# Interface mutations in a minibinder against a DUF3800 protein

The target was a DUF3800 domain-containing protein from Enterobacterales.

Target sequence: MHIAIDDTYGTAGNGNSVYVTKNRRTHVAVIVDDEFVNPLRKSIIDYLQELNVNLGIKAKEFHFTDIYNRQRDWKCLTTNDSITNMLIFQRFAVFAVKFNIKFVIQTVDDRTIKDHGGKLINLNLPGFDTNKFEDLSLLMLLLKLRMRCKNNPENVILFMDEGRERAKTPFAEEIFSGVVASYNGMYESSDSEPLLQLADFIAFCINRSTHLQVKEPRTTFDNDFLCFMQFIHFLDPDENEMRRAIMTKKAKTIHTDLIHWLDRVDKGMKKP

Starting minibinder: FRVLLMVFDFFSKPKNRKKVKRIARARKDEVKSPNFDARKFVDDTFKESGYKLDVSKLSDKEVQNILDMIKEFADL

The two are predicted to dock like this:
């Protein structure tokens, strides 16, 4: 399997939402079966070239914060109708469905520490400071991935988005060594590895939809994006079944609440 | 825009993708024609699939986006 990891963060959280809290840090892993890796890379590369030819997009990679806000290399989208950037989001959702992408999320916030009574704080691994939400979120994500790999041992290639370390720096050997059939993990640049652009897509979608829950007033575009989030069904089938059960009992629950609820269940936290 | 999300939701189901793939691939040479009519192709494909879609109310951009979904899922 190939795994790509990215992160996002949010500072807004003073809403009345059960799930939206301050100082949240989220890490996302996208999981791609080896047979789909090269076709998916090609689809992402070819789509960026199509946007260059048809719309004059000069970007070297997809960056979903800039696409959403029509900024930097994506600011030419401001001369298009209001749906053009949403069509880019939709195309990445099409890729996720076509290539059967799985993903795992891990959020840490002020409530995570409170609800676990300090057990997370006592986890000491070299290279991780569990008093930092960034490091704790990443470590807990890696432990979730380790457990998935332990249940179904296979060859693992893993890319972490560069920033903590330079591209090509080895990453997470201690966590996967002896659990997988083979392991090769490193930091990588997202402009060199299209799988990291897919991870950026998922991380952005989770964080933006979370932020929009507490935003007042919402723009028309914000509401269109929340509507898009309701139609993303490429999650695990068990998550989709649970979503149906929640929606029949709690008519106001949205996909973002379901994602964060599943993440809390995975952390052994009480249901809201 | 909501119609594009409803079409995406239709394709999120494997049975629907398999059906549209079969229908669209039977006409794959038509897509390469210099006289290709994207609106007619989309309309014919969904009519044969049994999915109700009023293609006449869609903009050219919406039709092209639906065609791109068909092409991606059908390996055209």
């Amino acid at each position: 399997m190939h795994i790509a990891i990215d992160d996002t963060y949010g500072t807004a959280g003073n809403g009345n939402s059960v799930y939206v809290t301050k100082n949240r840090r989220t890490h996302v892993a996208v999981i791609v079966d080896d047979e789909f890796v090269n076709p998916l890379r090609k689809s992402i590369i070819d789509y960026l070239q199509e946007l260059n030819v048809n719309l004059g997009i000069k970007a070297k990679e997809f960056h979903f914060t800039d696409i959403y806000n029509r900024q930097r290399d994506w600011k030419c989208l401001t001369t298009n109708d209001s749906i053009t950037n949403m069509l880019i989001f939709q195309r990445f959702a099409v890729f996720a469905v076509k290539f059967n992408i799985k993903f795992v999320i891990q959020t840490v916030d002020d409530r995570t520490i409170k609800d676990h009574g300090g057990k997370l704080i006592n986890l000491n691994l070299p290279g991780f400071d569990t008093n930092k939400f960034e490091d704790l979120s990443l470590l807990m994500l890696l432990l979730k991935l380790r457990m998935r790999c332990k249940n179904n041992p296979e060859n693992v290639i893993l890319f972490m988005d560069e920033g903590r370390e330079r591209a090509k720096t080895p990453f997470a050997e201690e966590i996967f060594s002896g659990v997988v059939a083979s392991y090769n993990g490193m930091y990588e640049s997202s402009d060199s590895e299209p799988l990291l652009q897919l991870a950026d897509f998922i991380a952005f979608c989770i964080n933006r939809s979370t932020h929009l829950q507490v935003k007042e007033p919402r723009t028309t575009f914000d509401n269109d994006f929340l509507c898009f989030m309701q139609f993303i069904h490429f999650l695990d089938p068990d998550e989709n079944e649970m979503r149906r059960a929640i929606m029949t009992k709690k008519a106001k629950t949205i996909h973002t609440d379901l994602i964060h609820w599943l993440d809390r269940v995975d952390k052994g936290m009480k249901k809201p | 825009f909501r119609v594009l999300l409803m079409v995406f939701d239709f394709f999120s189901k494997p049975k629907n993708r398999k059906k549209v793939k079969r229908i669209a691939r039977a006409r794959k040479d038509e897509v390469k024609s210099p006289n290709f009519d994207a609106r007619k192709f989309v309309d014919d494909t969904f009519k044969e699939s049994g999915y109700k879609l009023d293609v006449s109310k869609l903009s050219d951009k919406e039709v092209q986006n639906i065609l791109d979904m068909i092409k991606e899922f059908a390996d055209l």

All structures and binding effects described here were predicted by computation, and none was measured.

## Helix 1 and the supporting scaffold

In round 1, the form carrying L5->M and F10->Y was predicted to perform better against the target than the starting reference. In helix 1, the binder's L5 had rested against target C227, F228 and F231. Methionine kept both phenylalanines and reached Q90 in place of C227, perhaps because its side chain is longer and unbranched. Position 10 made no consistent target contact as either residue. This round could not apportion the credit, and both mutations entered the reference.

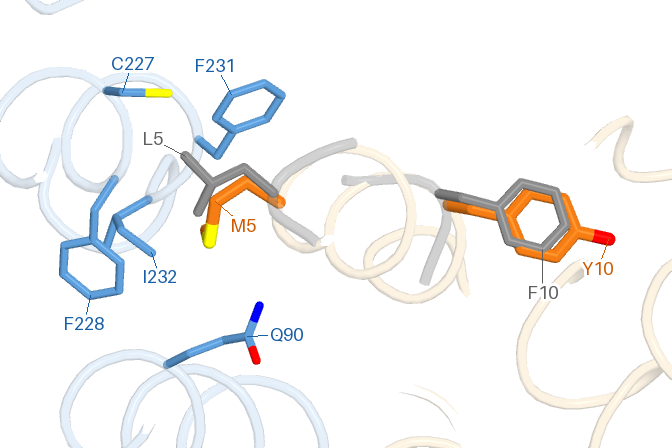
L5->M and F10->Y with target Q90, C227, F228 and F231, showing old side chains in gray, new ones in orange and target residues in blue. In every panel, a dashed line is a polar contact in that particular model; the text follows the consensus of the predictions, so the two can differ.

Round 2 introduced F46->L, which was modelled as binding more tightly than the reference. Neither side chain at this helix 3 position steadily touched the target. Elsewhere, binder S12 gained contact with target V97 as binder R17 drew back from it. These shifts did not clearly explain the gain, which may have come from the binder's internal packing. L46 was carried forward.

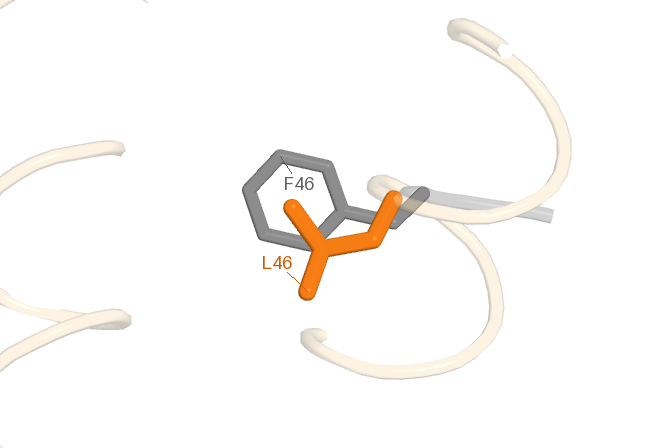
F46->L, with no target residue near enough to be drawn.

## The terminal loops and the helix 1 face

With F1->P and D75->F in round 3, predicted binding came out far weaker than for the reference, and neither was kept. The binder's F1 had nestled among target I83, M86, L87 and F228, whereas proline only grazed D224. At the other end of the binder, F75 lay against target K98 but could not form the salt bridge that D75 had made. Either loss could have contributed.

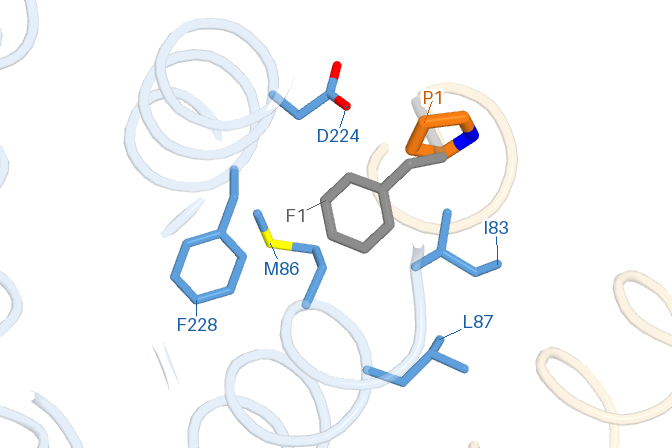
F1->P with target I83, M86, L87, D224 and F228.

Following M5->Y and D9->M in round 4, the target was expected to be bound far less well than by the reference. Tyrosine kept target F228, reached C227 and hydrogen-bonded to Q230, but gave up Q90 and F231. Binder position 9 traded its contact with target F231 and its hydrogen bond to H233 for contact with F234. Both positions had thus left the F231 ring, a plausible cause of the decline, and the pair was discarded.

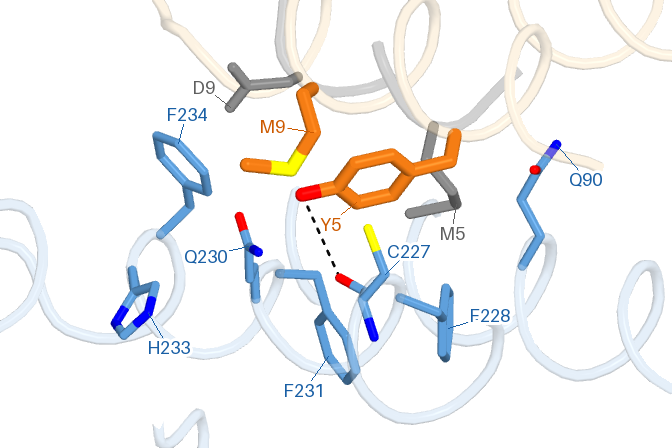
M5->Y and D9->M with target Q90, F228, Q230, F231, H233 and F234.

In round 5, the M5->T form was computed to perform far worse than the reference and was dropped. Threonine touched only target C227, where methionine had spanned Q90, F228 and F231. A short, polar side chain was probably unable to cover this aromatic patch.

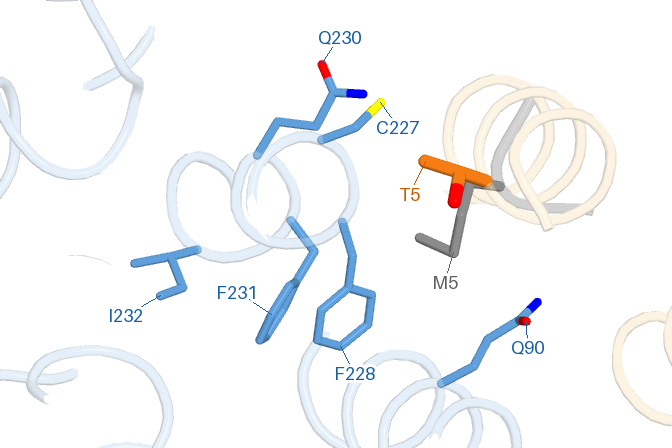
M5->T with target Q90, C227, F228 and F231.

Round 6 tested D9->G, whose predicted binding was about equal to that of the reference. Glycine lost the hydrogen bond to target H233 and scarcely reached F231, suggesting that the aspartate's contacts brought little net benefit. The reference retained D9.

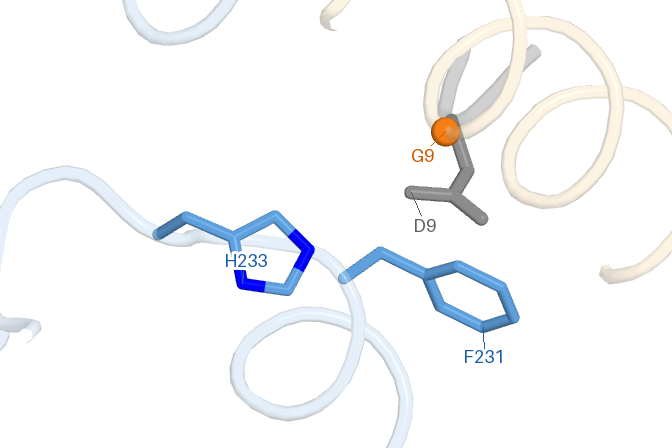
D9->G with target F231 and H233.

## Helix 4 and the N-terminus

With F1->L and E72->M in round 7, modelled binding was far weaker than for the reference. Leucine touched target I83 and D224 but missed M86, L87 and F228, which the larger ring had reached. In helix 4, M72 stayed against target V94 and F95, added R91 and kept the backbone hydrogen bond to K98. However, it lost the glutamate's salt bridge to K98 and hydrogen bond to S43. The two effects could not be separated, and neither mutation was retained.

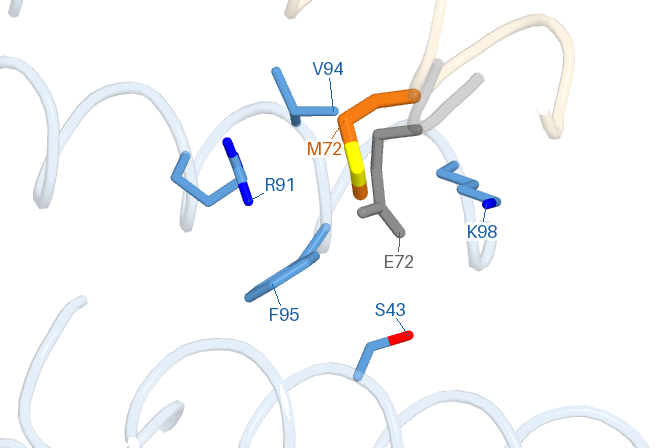
E72->M with target S43, R91, V94, F95 and K98.

After K61->Y in round 8, the target was predicted to be held less well than by the reference. The binder's K61, also in helix 4, had formed a salt bridge with target D81, while tyrosine leaned on I83 and L87 instead. The added hydrophobic contact apparently did not repay the lost charge pair, so K61 stayed.

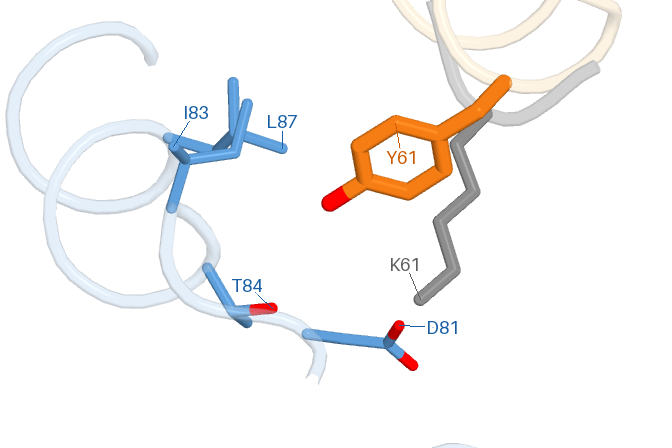
K61->Y with target D81, I83, T84 and L87.

## Helices 1 and 2

In round 9, the R17->T form was predicted to perform on a par with the reference, which remained unchanged. Both side chains at this helix 2 position only brushed target V97, consistent with a peripheral role. Binder R2 lost its contacts with target Q230 and F231 here, as it had in round 6, so that loss alone seemed to cost little.

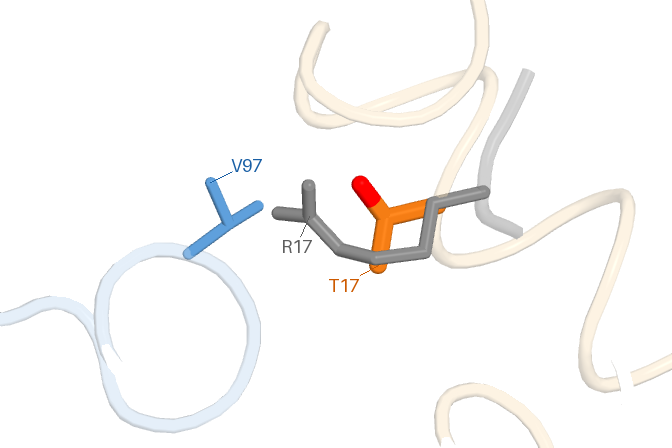
R17->T with target V97.

Round 10 made the reversion M5->L, which was computed to bind far more loosely than the reference. Leucine again touched target F228 and F231 but exchanged Q90 for C227, and binder F1 lost its contact with target F228. Because Y10 and L46 remained in the binder, this comparison isolated the benefit of M5, which was kept. Hydrophobicity alone seemed insufficient, and methionine's reach and flexibility probably mattered as well.

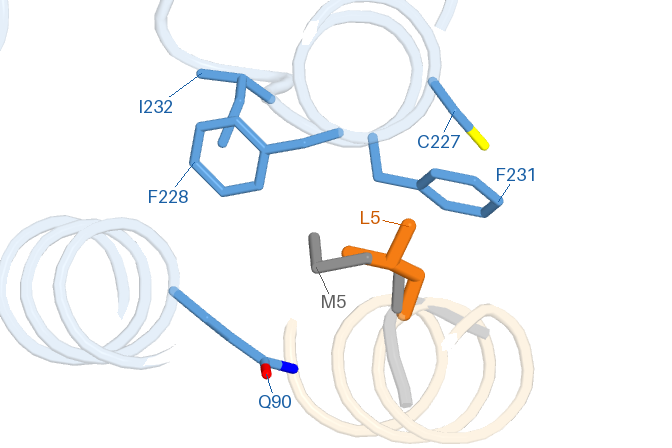
M5->L with target Q90, C227, F228 and F231.

With M5->L and M6->R together in round 11, predicted binding came out far weaker than for the reference, and both were set aside. Leucine made the same exchange as before, while arginine largely withdrew from target F231, against which M6 had rested. Since M5->L alone had produced a large decline, the effect of arginine remained uncertain.

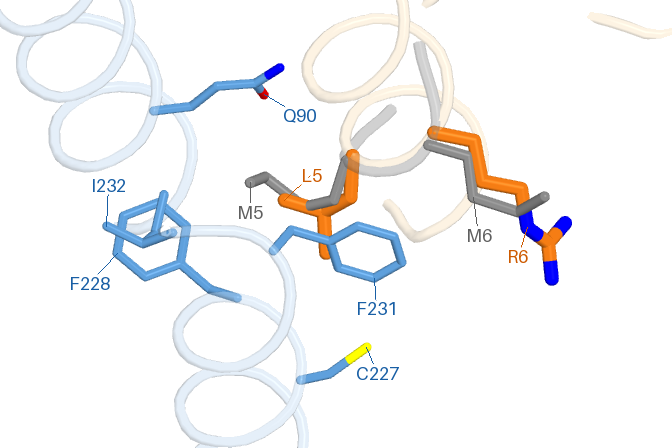
M5->L and M6->R with target Q90, C227, F228 and F231.

Following F8->E in round 12, binding was expected to be far poorer than for the reference, so F8 was retained. This helix 1 ring had sat on target A93, V94 and V97. The variant could not be placed reliably on the target, leaving its contacts unknown. A likely explanation was the cost of burying a charge against a nonpolar surface, together with the loss of the ring.

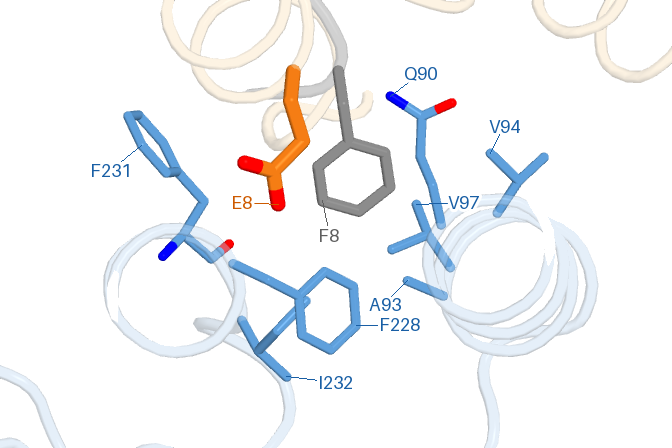
F8->E, laid onto the reference's pose, with target A93, V94, V97 and F231.

In round 13, the D9->M form was modelled as performing worse than the reference and was not adopted. Methionine lay against target F231 and H233 but lacked the aspartate's hydrogen bond to H233. Glycine had lost the same bond without evident cost, so the penalty more plausibly arose from fitting a longer, nonpolar side chain here.

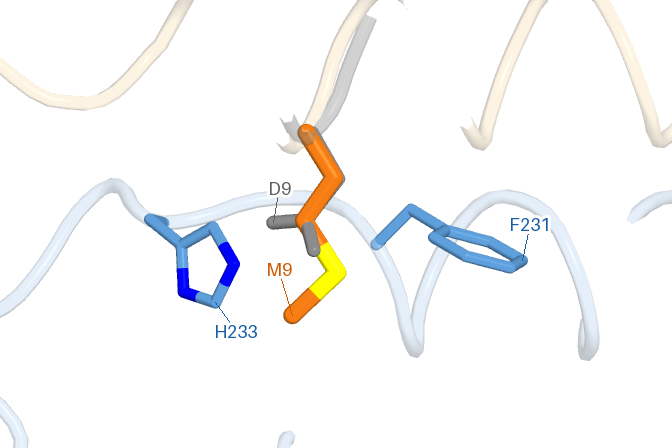
D9->M with target F231 and H233.

Round 14 introduced V20->M, which was predicted to bind more tightly than the reference and replaced it. Neither residue at this helix 2 position made sustained contact with the target. Elsewhere, binder E72 gained a salt bridge to target R91, and binder D68 no longer sat near the like-charged target E50, although hydrogen bonds to target Q90 were lost. The benefit was presumably indirect, perhaps through a small adjustment of the binder's helices.

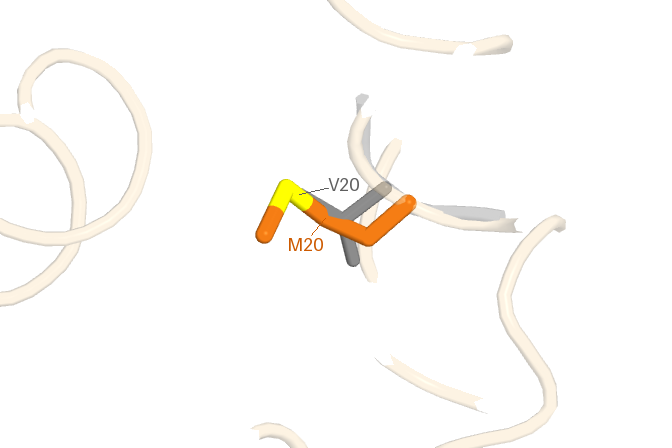
V20->M, with no target residue near enough to be drawn.

## The overall interface

The best design carried L5->M, F10->Y, V20->M and F46->L. Its predicted binding was far better than that of the start, and its interface was modelled with confidence.

Final sequence: FRVLMMVFDYFSKPKNRKKMKRIARARKDEVKSPNFDARKFVDDTLKESGYKLDVSKLSDKEVQNILDMIKEFADL

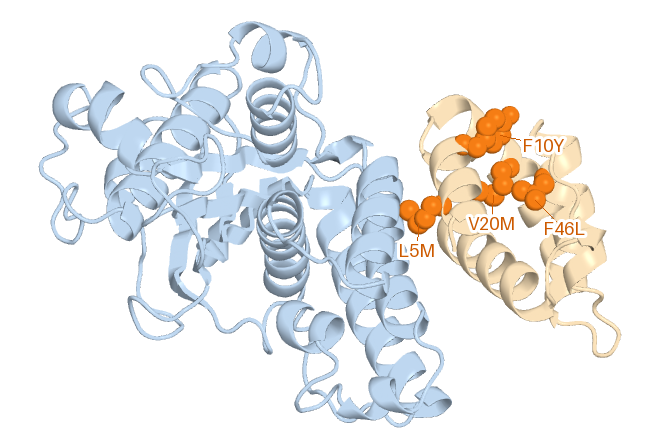
The final complex, with the target in pale blue, the binder in pale orange and side chains that differ from the start as orange spheres.

The predictions favored a hydrophobic center flanked by complementary charges. At the center, the binder did best with an aromatic F1 against target I83, M86, L87 and F228, a flexible M5 across Q90, F228 and F231, and an aromatic F8 on A93, V94 and V97. At the edges, binder K61 paired with target D81, binder E72 with target R91 and K98, and binder D75 with target K98. Single mutations supported the roles of M5, F8 and K61, whereas F1, E72 and D75 were changed only in pairs. Away from the interface, M20 and L46 were preferred in the binder.

The substitutions to avoid, by these predictions, were leucine, threonine and probably tyrosine at binder position 5, an acidic residue at 8, methionine at 9, and an aromatic ring in place of the positive charge at 61.